# Minibinder variants against an HTH hxlR-type protein

The starting design is a helical minibinder of 79 residues whose placement on its target, a bacterial HTH hxlR-type domain-containing protein, cannot be predicted with confidence.

Target sequence: MALVMISGKWKLRIYDVLKKGESVRYSLINTELKDISEKTLTAQLREMEQDGIITREVYPEVPPRVEYQLTSLGRSLQTVFDALNNWGLACIEFKKAEQDKAIKNPLGLQS

Starting design: SPAAVAELKALLEPFVRDGILSERLAQDIFDRAVGKSEEYGVSLDPVISKLKSVDYEHLKNAGREQNARRAKRSGLANQ

All structures, gains, losses and neutral effects described here are computational estimates, not measurements. Each candidate carries one binder mutation and is compared with the template, the best design up to that point.

## 1. Ala62Lys

The Ala62Lys candidate is built from the starting design and is predicted to be by far the stronger binder. The complex now has a defined arrangement, in which Lys62 on binder helix 4 hydrogen-bonds to target Ser72 and lies against Ser72, Leu73 and Ser76. Lysine's long aliphatic stem and polar tip plausibly suit this mixed surface. The candidate becomes the template.

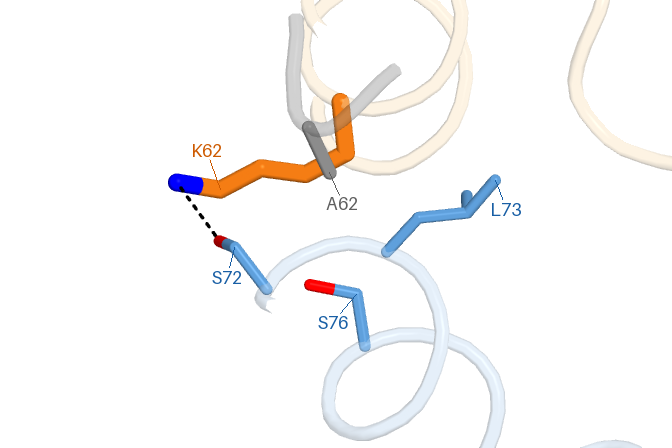
Ala62Lys with target Ser72, Leu73 and Ser76; the old side chain is gray, the new one orange and the target residues blue. Each close-up shows one of several predicted models, with close polar atoms joined by dashes; the text goes by what most predictions agree on, which may be fewer bonds.

## 2. Ile20Gln

In the Ile20Gln candidate, modelled binding is far weaker than in the template. Ile20, in a binder loop, only grazes target Leu73 and Leu77, yet with glutamine the binder has no reliable placement. A hydrophobic side chain may be needed to organize this loop. Ile20 stays.

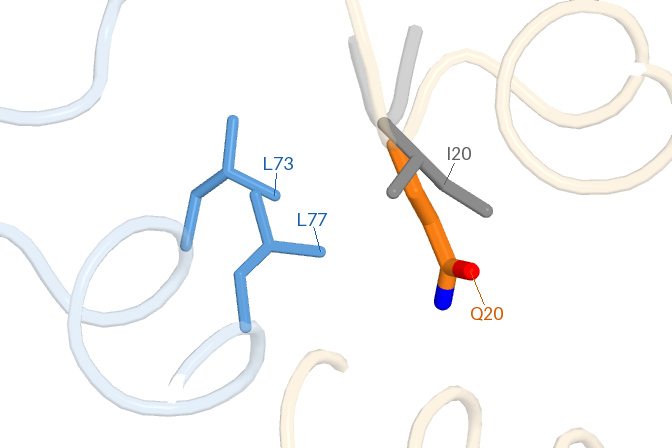
Ile20Gln beside target Leu73 and Leu77.

## 3. Glu39Tyr

Introducing Glu39Tyr leaves predicted affinity about the same. Glu39 on binder helix 2 has no consistent target contact in this template, and tyrosine merely brushes target Lys95. The ring apparently finds little to cover, and it is not carried forward.

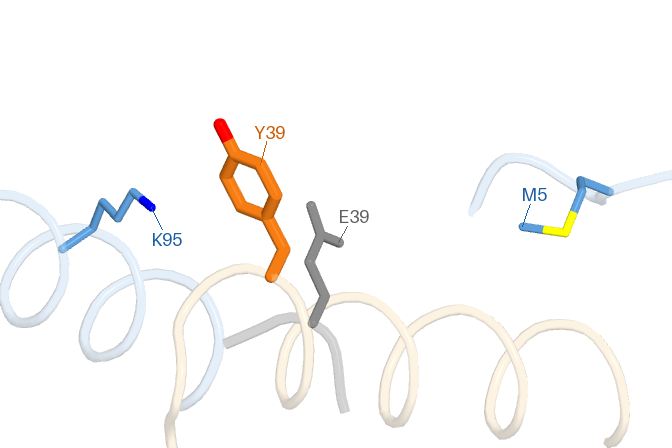
Glu39Tyr with target Met5 and Lys95.

## 4. Ala33Arg

Ala33Arg is a predicted regression from the template. Ala33 on binder helix 2 rests against target Trp87, and arginine reaches Leu84 as well. Fitting a long, charged side chain into this hydrophobic patch probably costs more than the added contact returns. Alanine is retained.

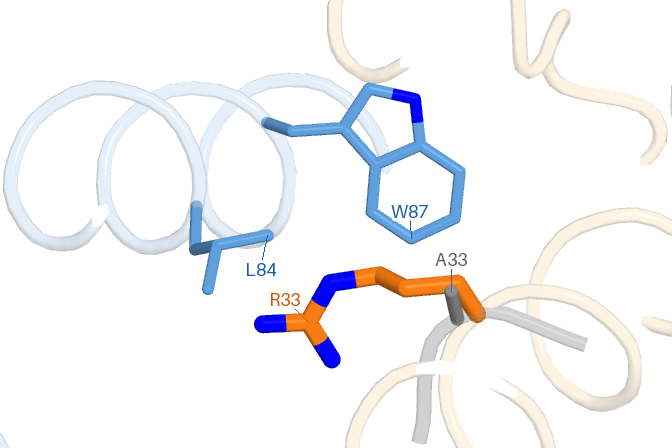
Ala33Arg near target Leu84 and Trp87.

## 5. Lys50Trp

With Lys50Trp, the modelled interface is likely worse than the template's. Lysine and tryptophan both meet target Ala83 from binder helix 3, so the larger side chain gains no new partner. The contacts do not explain the decline. Lys50 stays.

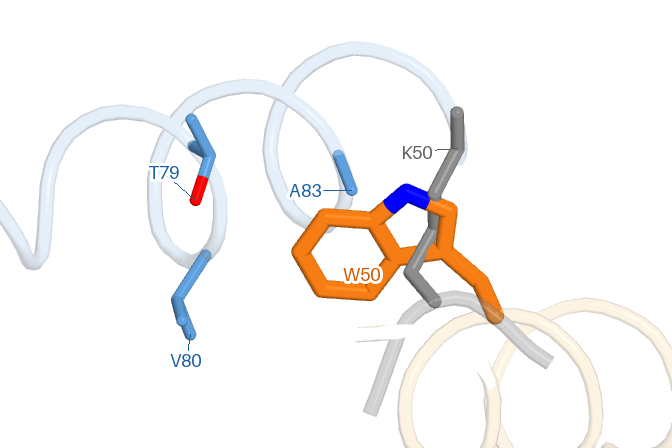
Lys50Trp with target Thr79, Val80 and Ala83.

## 6. Val47Ile

The Val47Ile candidate is expected to perform on par with the template. Val47 on binder helix 3 sits against target Leu84 and Trp87, and isoleucine keeps both while adding Ala83. The patch seems to accept a slightly larger aliphatic group without rewarding it, and the template is unchanged.

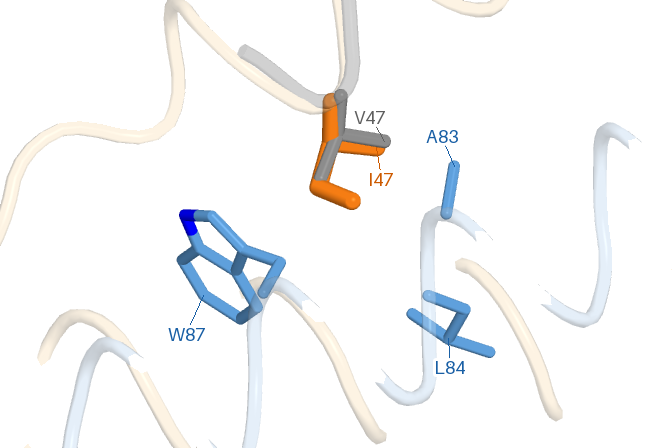
Val47Ile beside target Ala83, Leu84 and Trp87.

## 7. Arg32Tyr

Built from the template, the Arg32Tyr candidate is predicted to be much the stronger binder. Arg32 on binder helix 2 only skims target Met5, Gly8, Lys9 and Trp87, whereas tyrosine settles against Gly8, Lys9, Leu12 and Leu84. Binder Leu25 also gains contact with target Asp51, and binder Asp28 with target Lys11.

The ring probably fills the space over the glycine, and removing a positive charge near target Lys9 may help too. The new template carries Arg32Tyr/Ala62Lys.

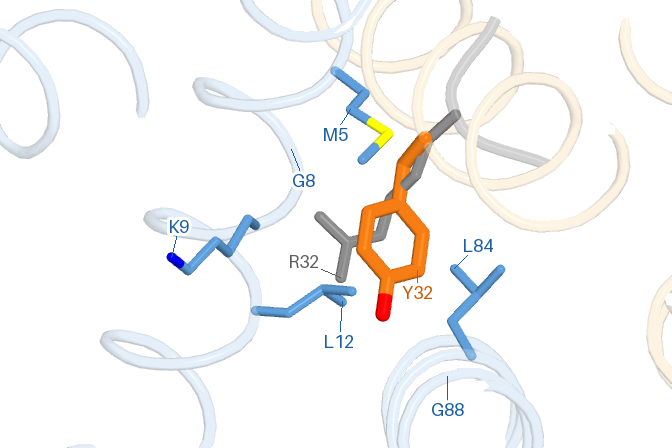
Arg32Tyr with target Met5, Gly8, Lys9, Leu12, Leu84 and Gly88.

## 8. Leu44Gly

In the Leu44Gly candidate, computed binding is far weaker than in the template. Leu44 on binder helix 3 leans on target Trp87, and with glycine the binder's position becomes uncertain. Lost hydrophobic contact and a more flexible helix could both contribute. Leucine is kept.

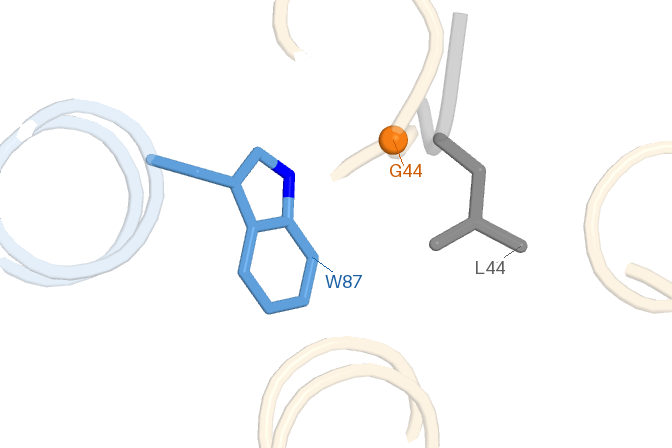
Leu44Gly next to target Trp87.

## 9. Ser22His

Introducing Ser22His keeps predicted affinity roughly level. Ser22, in a binder loop, hydrogen-bonds to target Asp51, while histidine touches it without that bond. Binder Lys50 picks up target Thr79, and binder Leu25 loses target Phe81. The hydrogen bond appears dispensable, but serine stays in the template.

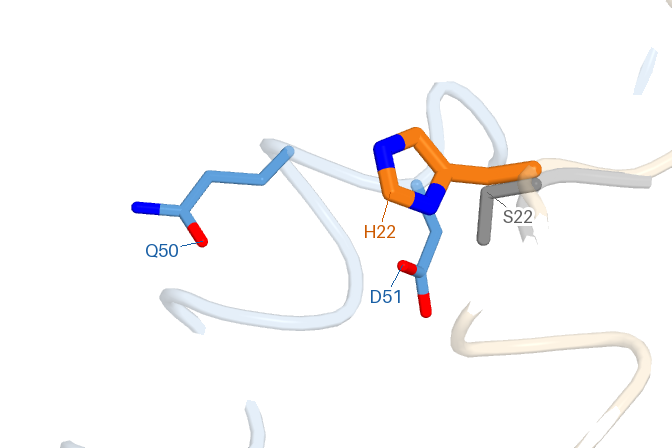
Ser22His with target Gln50 and Asp51.

## 10. Ile20Asn

Ile20Asn is a computed step back from the template and is dropped. Like isoleucine, asparagine makes only glancing contact with target Leu73 and Leu77. The losses lie elsewhere: binder Leu25, Leu59 and Gln66 part from target Asp51, Leu77 and Gly52, respectively. Together with the glutamine result, this suggests that a polar amide in this loop position disturbs how the binder sits.

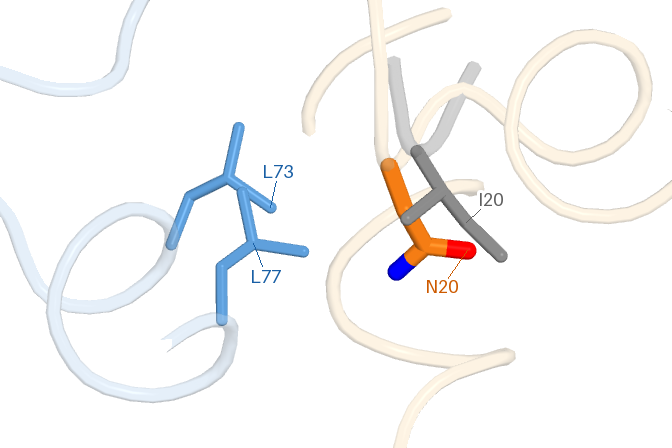
Ile20Asn near target Leu73 and Leu77.

## 11. Asp31Ala

With Asp31Ala, the predicted interface is likely about as good as the template's. Either residue touches target Val4 from binder helix 2, so the carboxylate seems to add little against this nonpolar neighbor. The template keeps Asp31.

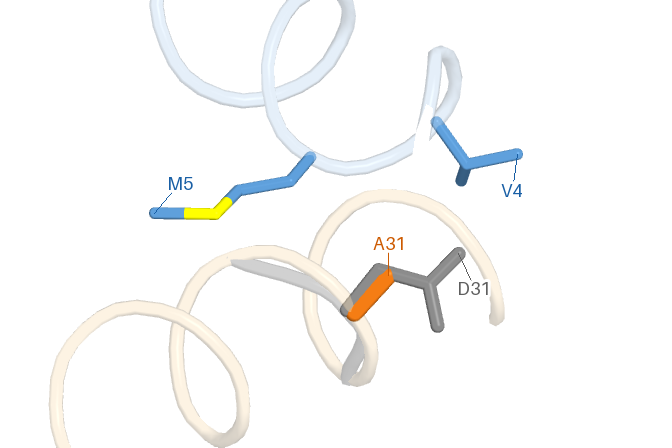
Asp31Ala beside target Val4 and Met5.

## 12. Arg24Ser

The Arg24Ser candidate is predicted to perform about as well as the template. Arg24 on binder helix 2 forms salt bridges with target Glu47 and Asp51 and hydrogen-bonds to Gln50 and the Glu47 backbone. Serine scarcely reaches this patch, and binder Tyr32 and Lys36 lose target Gly8 and Cys91, respectively.

Arginine's attractions may be offset by the cost of shedding water and by the nearby positive charge of target Lys11. Arg24 remains.

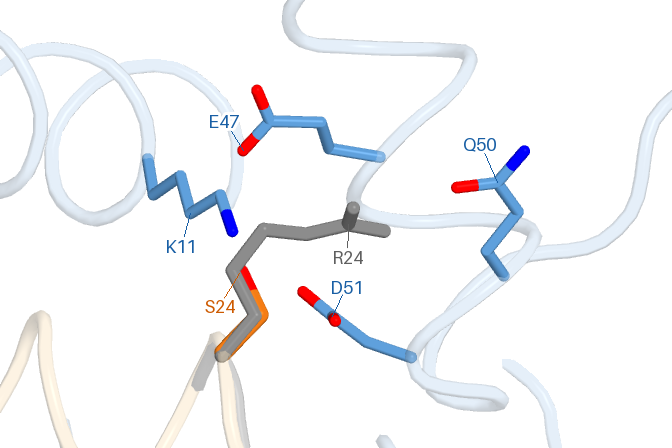
Arg24Ser with target Lys11, Glu47, Gln50 and Asp51.

## 13. Asp28Tyr

The Asp28Tyr candidate, made from the template, is modelled as neither stronger nor weaker. Asp28 on binder helix 2 forms a salt bridge with target Lys11 but lies near the acidic Glu47 and Asp51. Tyrosine instead lies along target Gly8, Lys11 and Leu12 and hydrogen-bonds to their backbone.

Meanwhile, binder Asp31, Tyr32 and Lys36 lose target Val4, Lys9 and Cys91, respectively. Gains and losses appear to cancel, and the mutation is not kept.

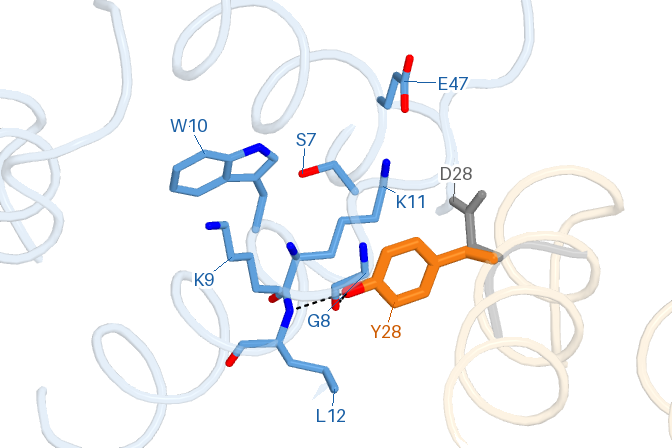
Asp28Tyr with target Ser7, Gly8, Lys9, Trp10, Lys11, Leu12 and Glu47.

## 14. Lys36Met

Introducing Lys36Met raises predicted affinity. Lys36 on binder helix 2 contacts target Trp87, Gly88 and Cys91, and methionine extends this to Met5 and Ile92. Binder Asp28 also gains a hydrogen bond to target Ser7. A flexible, uncharged side chain probably suits this nonpolar surface better. The template now carries Arg32Tyr/Lys36Met/Ala62Lys.

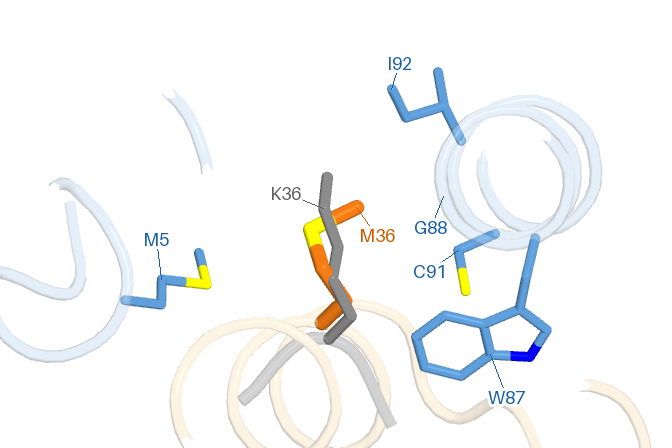
Lys36Met among target Met5, Trp87, Gly88, Cys91 and Ile92.

## 15. Tyr32Arg

In the Tyr32Arg candidate, predicted binding is far weaker than in the template. The restored arginine keeps target Gly8 but gives up tyrosine's packing with Lys9, Leu12 and Leu84. Binder Arg24 loses its hydrogen bond to the target Glu47 backbone, and binder Asp28 loses its bond to target Ser7 and its packing with Lys11.

New contacts from binder Val42 to target Trp87 and binder His58 to target Ser76 evidently do not compensate. Tyr32 seems to anchor helix 2, and it stays.

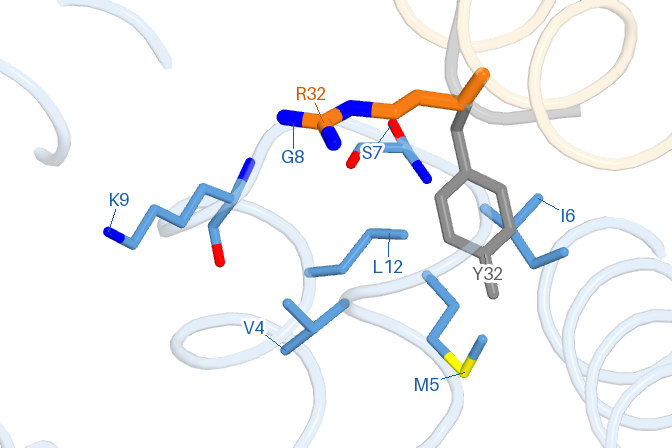
Tyr32Arg with target Val4, Met5, Ile6, Ser7, Gly8, Lys9 and Leu12.

## 16. Glu39Asp

Glu39Asp brings essentially no predicted change from the template. Binder Glu39 here has a backbone hydrogen bond to target Lys95, whereas aspartate only brushes Met1, Ala2, Met5 and Lys95. Binder Tyr32 gains target Met5 as binder Met36 loses target Ile92. As with tyrosine, the position looks tolerant. Glu39 is retained.

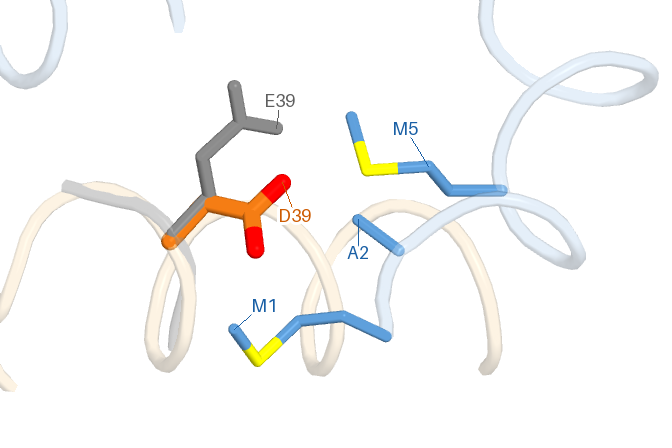
Glu39Asp near target Met1, Ala2 and Met5.

## 17. Lys62Asp

With Lys62Asp, the computed interface is likely worse than the template's. Lysine hydrogen-bonds to target Ser72 and lies across Leu73 and Ser76. Aspartate keeps the Leu73 contact but bonds to Ser76 instead. Like the original alanine, it may be too short to span this patch, though the charge reversal could also matter. Lys62 stays.

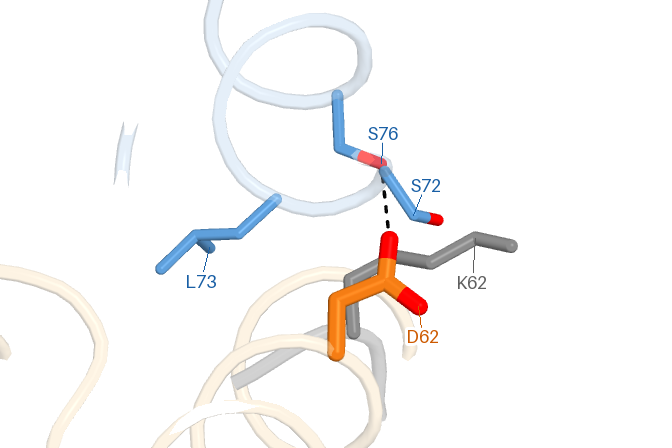
Lys62Asp beside target Ser72, Leu73 and Ser76.

## 18. Gly63Trp

The Gly63Trp candidate is expected to perform worse than the template. On binder helix 4, tryptophan presses against target Leu73, which glycine hardly reaches. Binder Val54 gains target Val80, and binder Gln66 hydrogen-bonds to the Leu73 backbone.

However, binder Lys62 and Asp28 lose their hydrogen bonds to target Ser72 and Ser7, respectively, and binder Leu25 leaves target Asp51. The bulky ring may shift the whole binder. Glycine is kept.

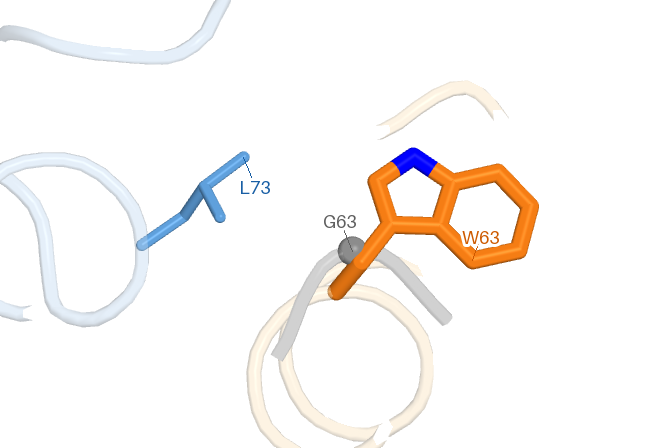
Gly63Trp next to target Leu73.

## 19. Asp28Glu

Built from the template, the Asp28Glu candidate is predicted to be the weaker binder. Glutamate keeps the salt bridge to target Lys11 and stays near Glu47, but loses aspartate's hydrogen bond and packing with Ser7. Binder Asp31, Met36 and Val47 lose target Val4, Ile92 and Leu84, respectively, while binder His58 gains a hydrogen bond to target Ser76.

Because tyrosine is tolerated here in an earlier template, the placement of the charge is a likelier cause than size alone. Asp28 remains.

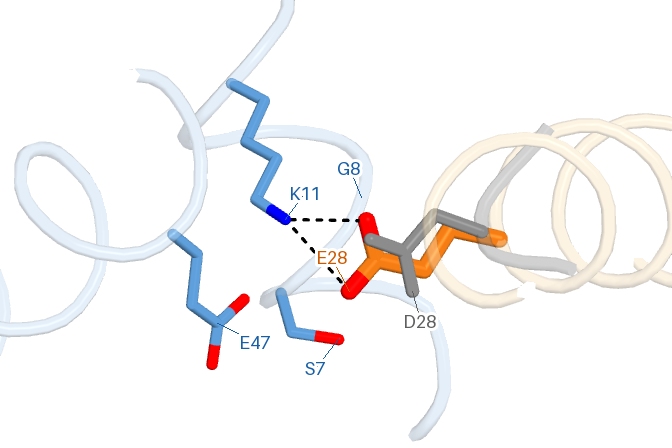
Asp28Glu with target Ser7, Gly8, Lys11 and Glu47.

## The final design

The best design overall is candidate 14, Arg32Tyr/Lys36Met/Ala62Lys. It is predicted to bind far better than the starting design, with a confidently modelled interface.

Final sequence: SPAAVAELKALLEPFVRDGILSERLAQDIFDYAVGMSEEYGVSLDPVISKLKSVDYEHLKNKGREQNARRAKRSGLANQ

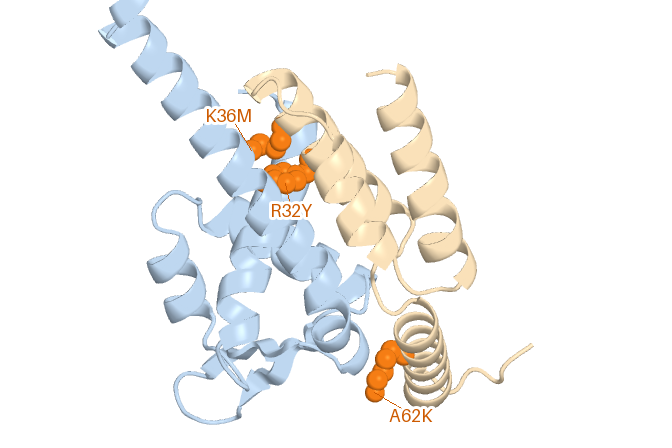
The final complex, with the target pale blue, the binder pale orange and the side chains that differ from the start as orange spheres.

## What the target wants from a binder

The predictions favor nonpolar coverage of the surface around target Leu84 and Trp87. On the binder, that means an aromatic Tyr32 over target Gly8 and Leu12, an uncharged Met36 reaching target Met5 and Ile92, a small Ala33, and aliphatic side chains at positions 44 and 47. They also favor the long, polar-tipped Lys62 beside target Ser72, and a hydrophobic Ile20 despite its slight direct contact.

Binder positions 22, 24, 31 and 39 tolerate the substitutions tried, even where salt bridges or hydrogen bonds disappear. Position 28 accepts aspartate or tyrosine but fares worse with glutamate.

The predictions argue against arginine at binder positions 32 and 33, lysine at 36, polar amides at 20, glycine at 44, alanine or aspartate at 62, and tryptophan at 50 or 63. Added contact seems to pay only where the side chain matches the local surface and leaves the rest of the interface in place.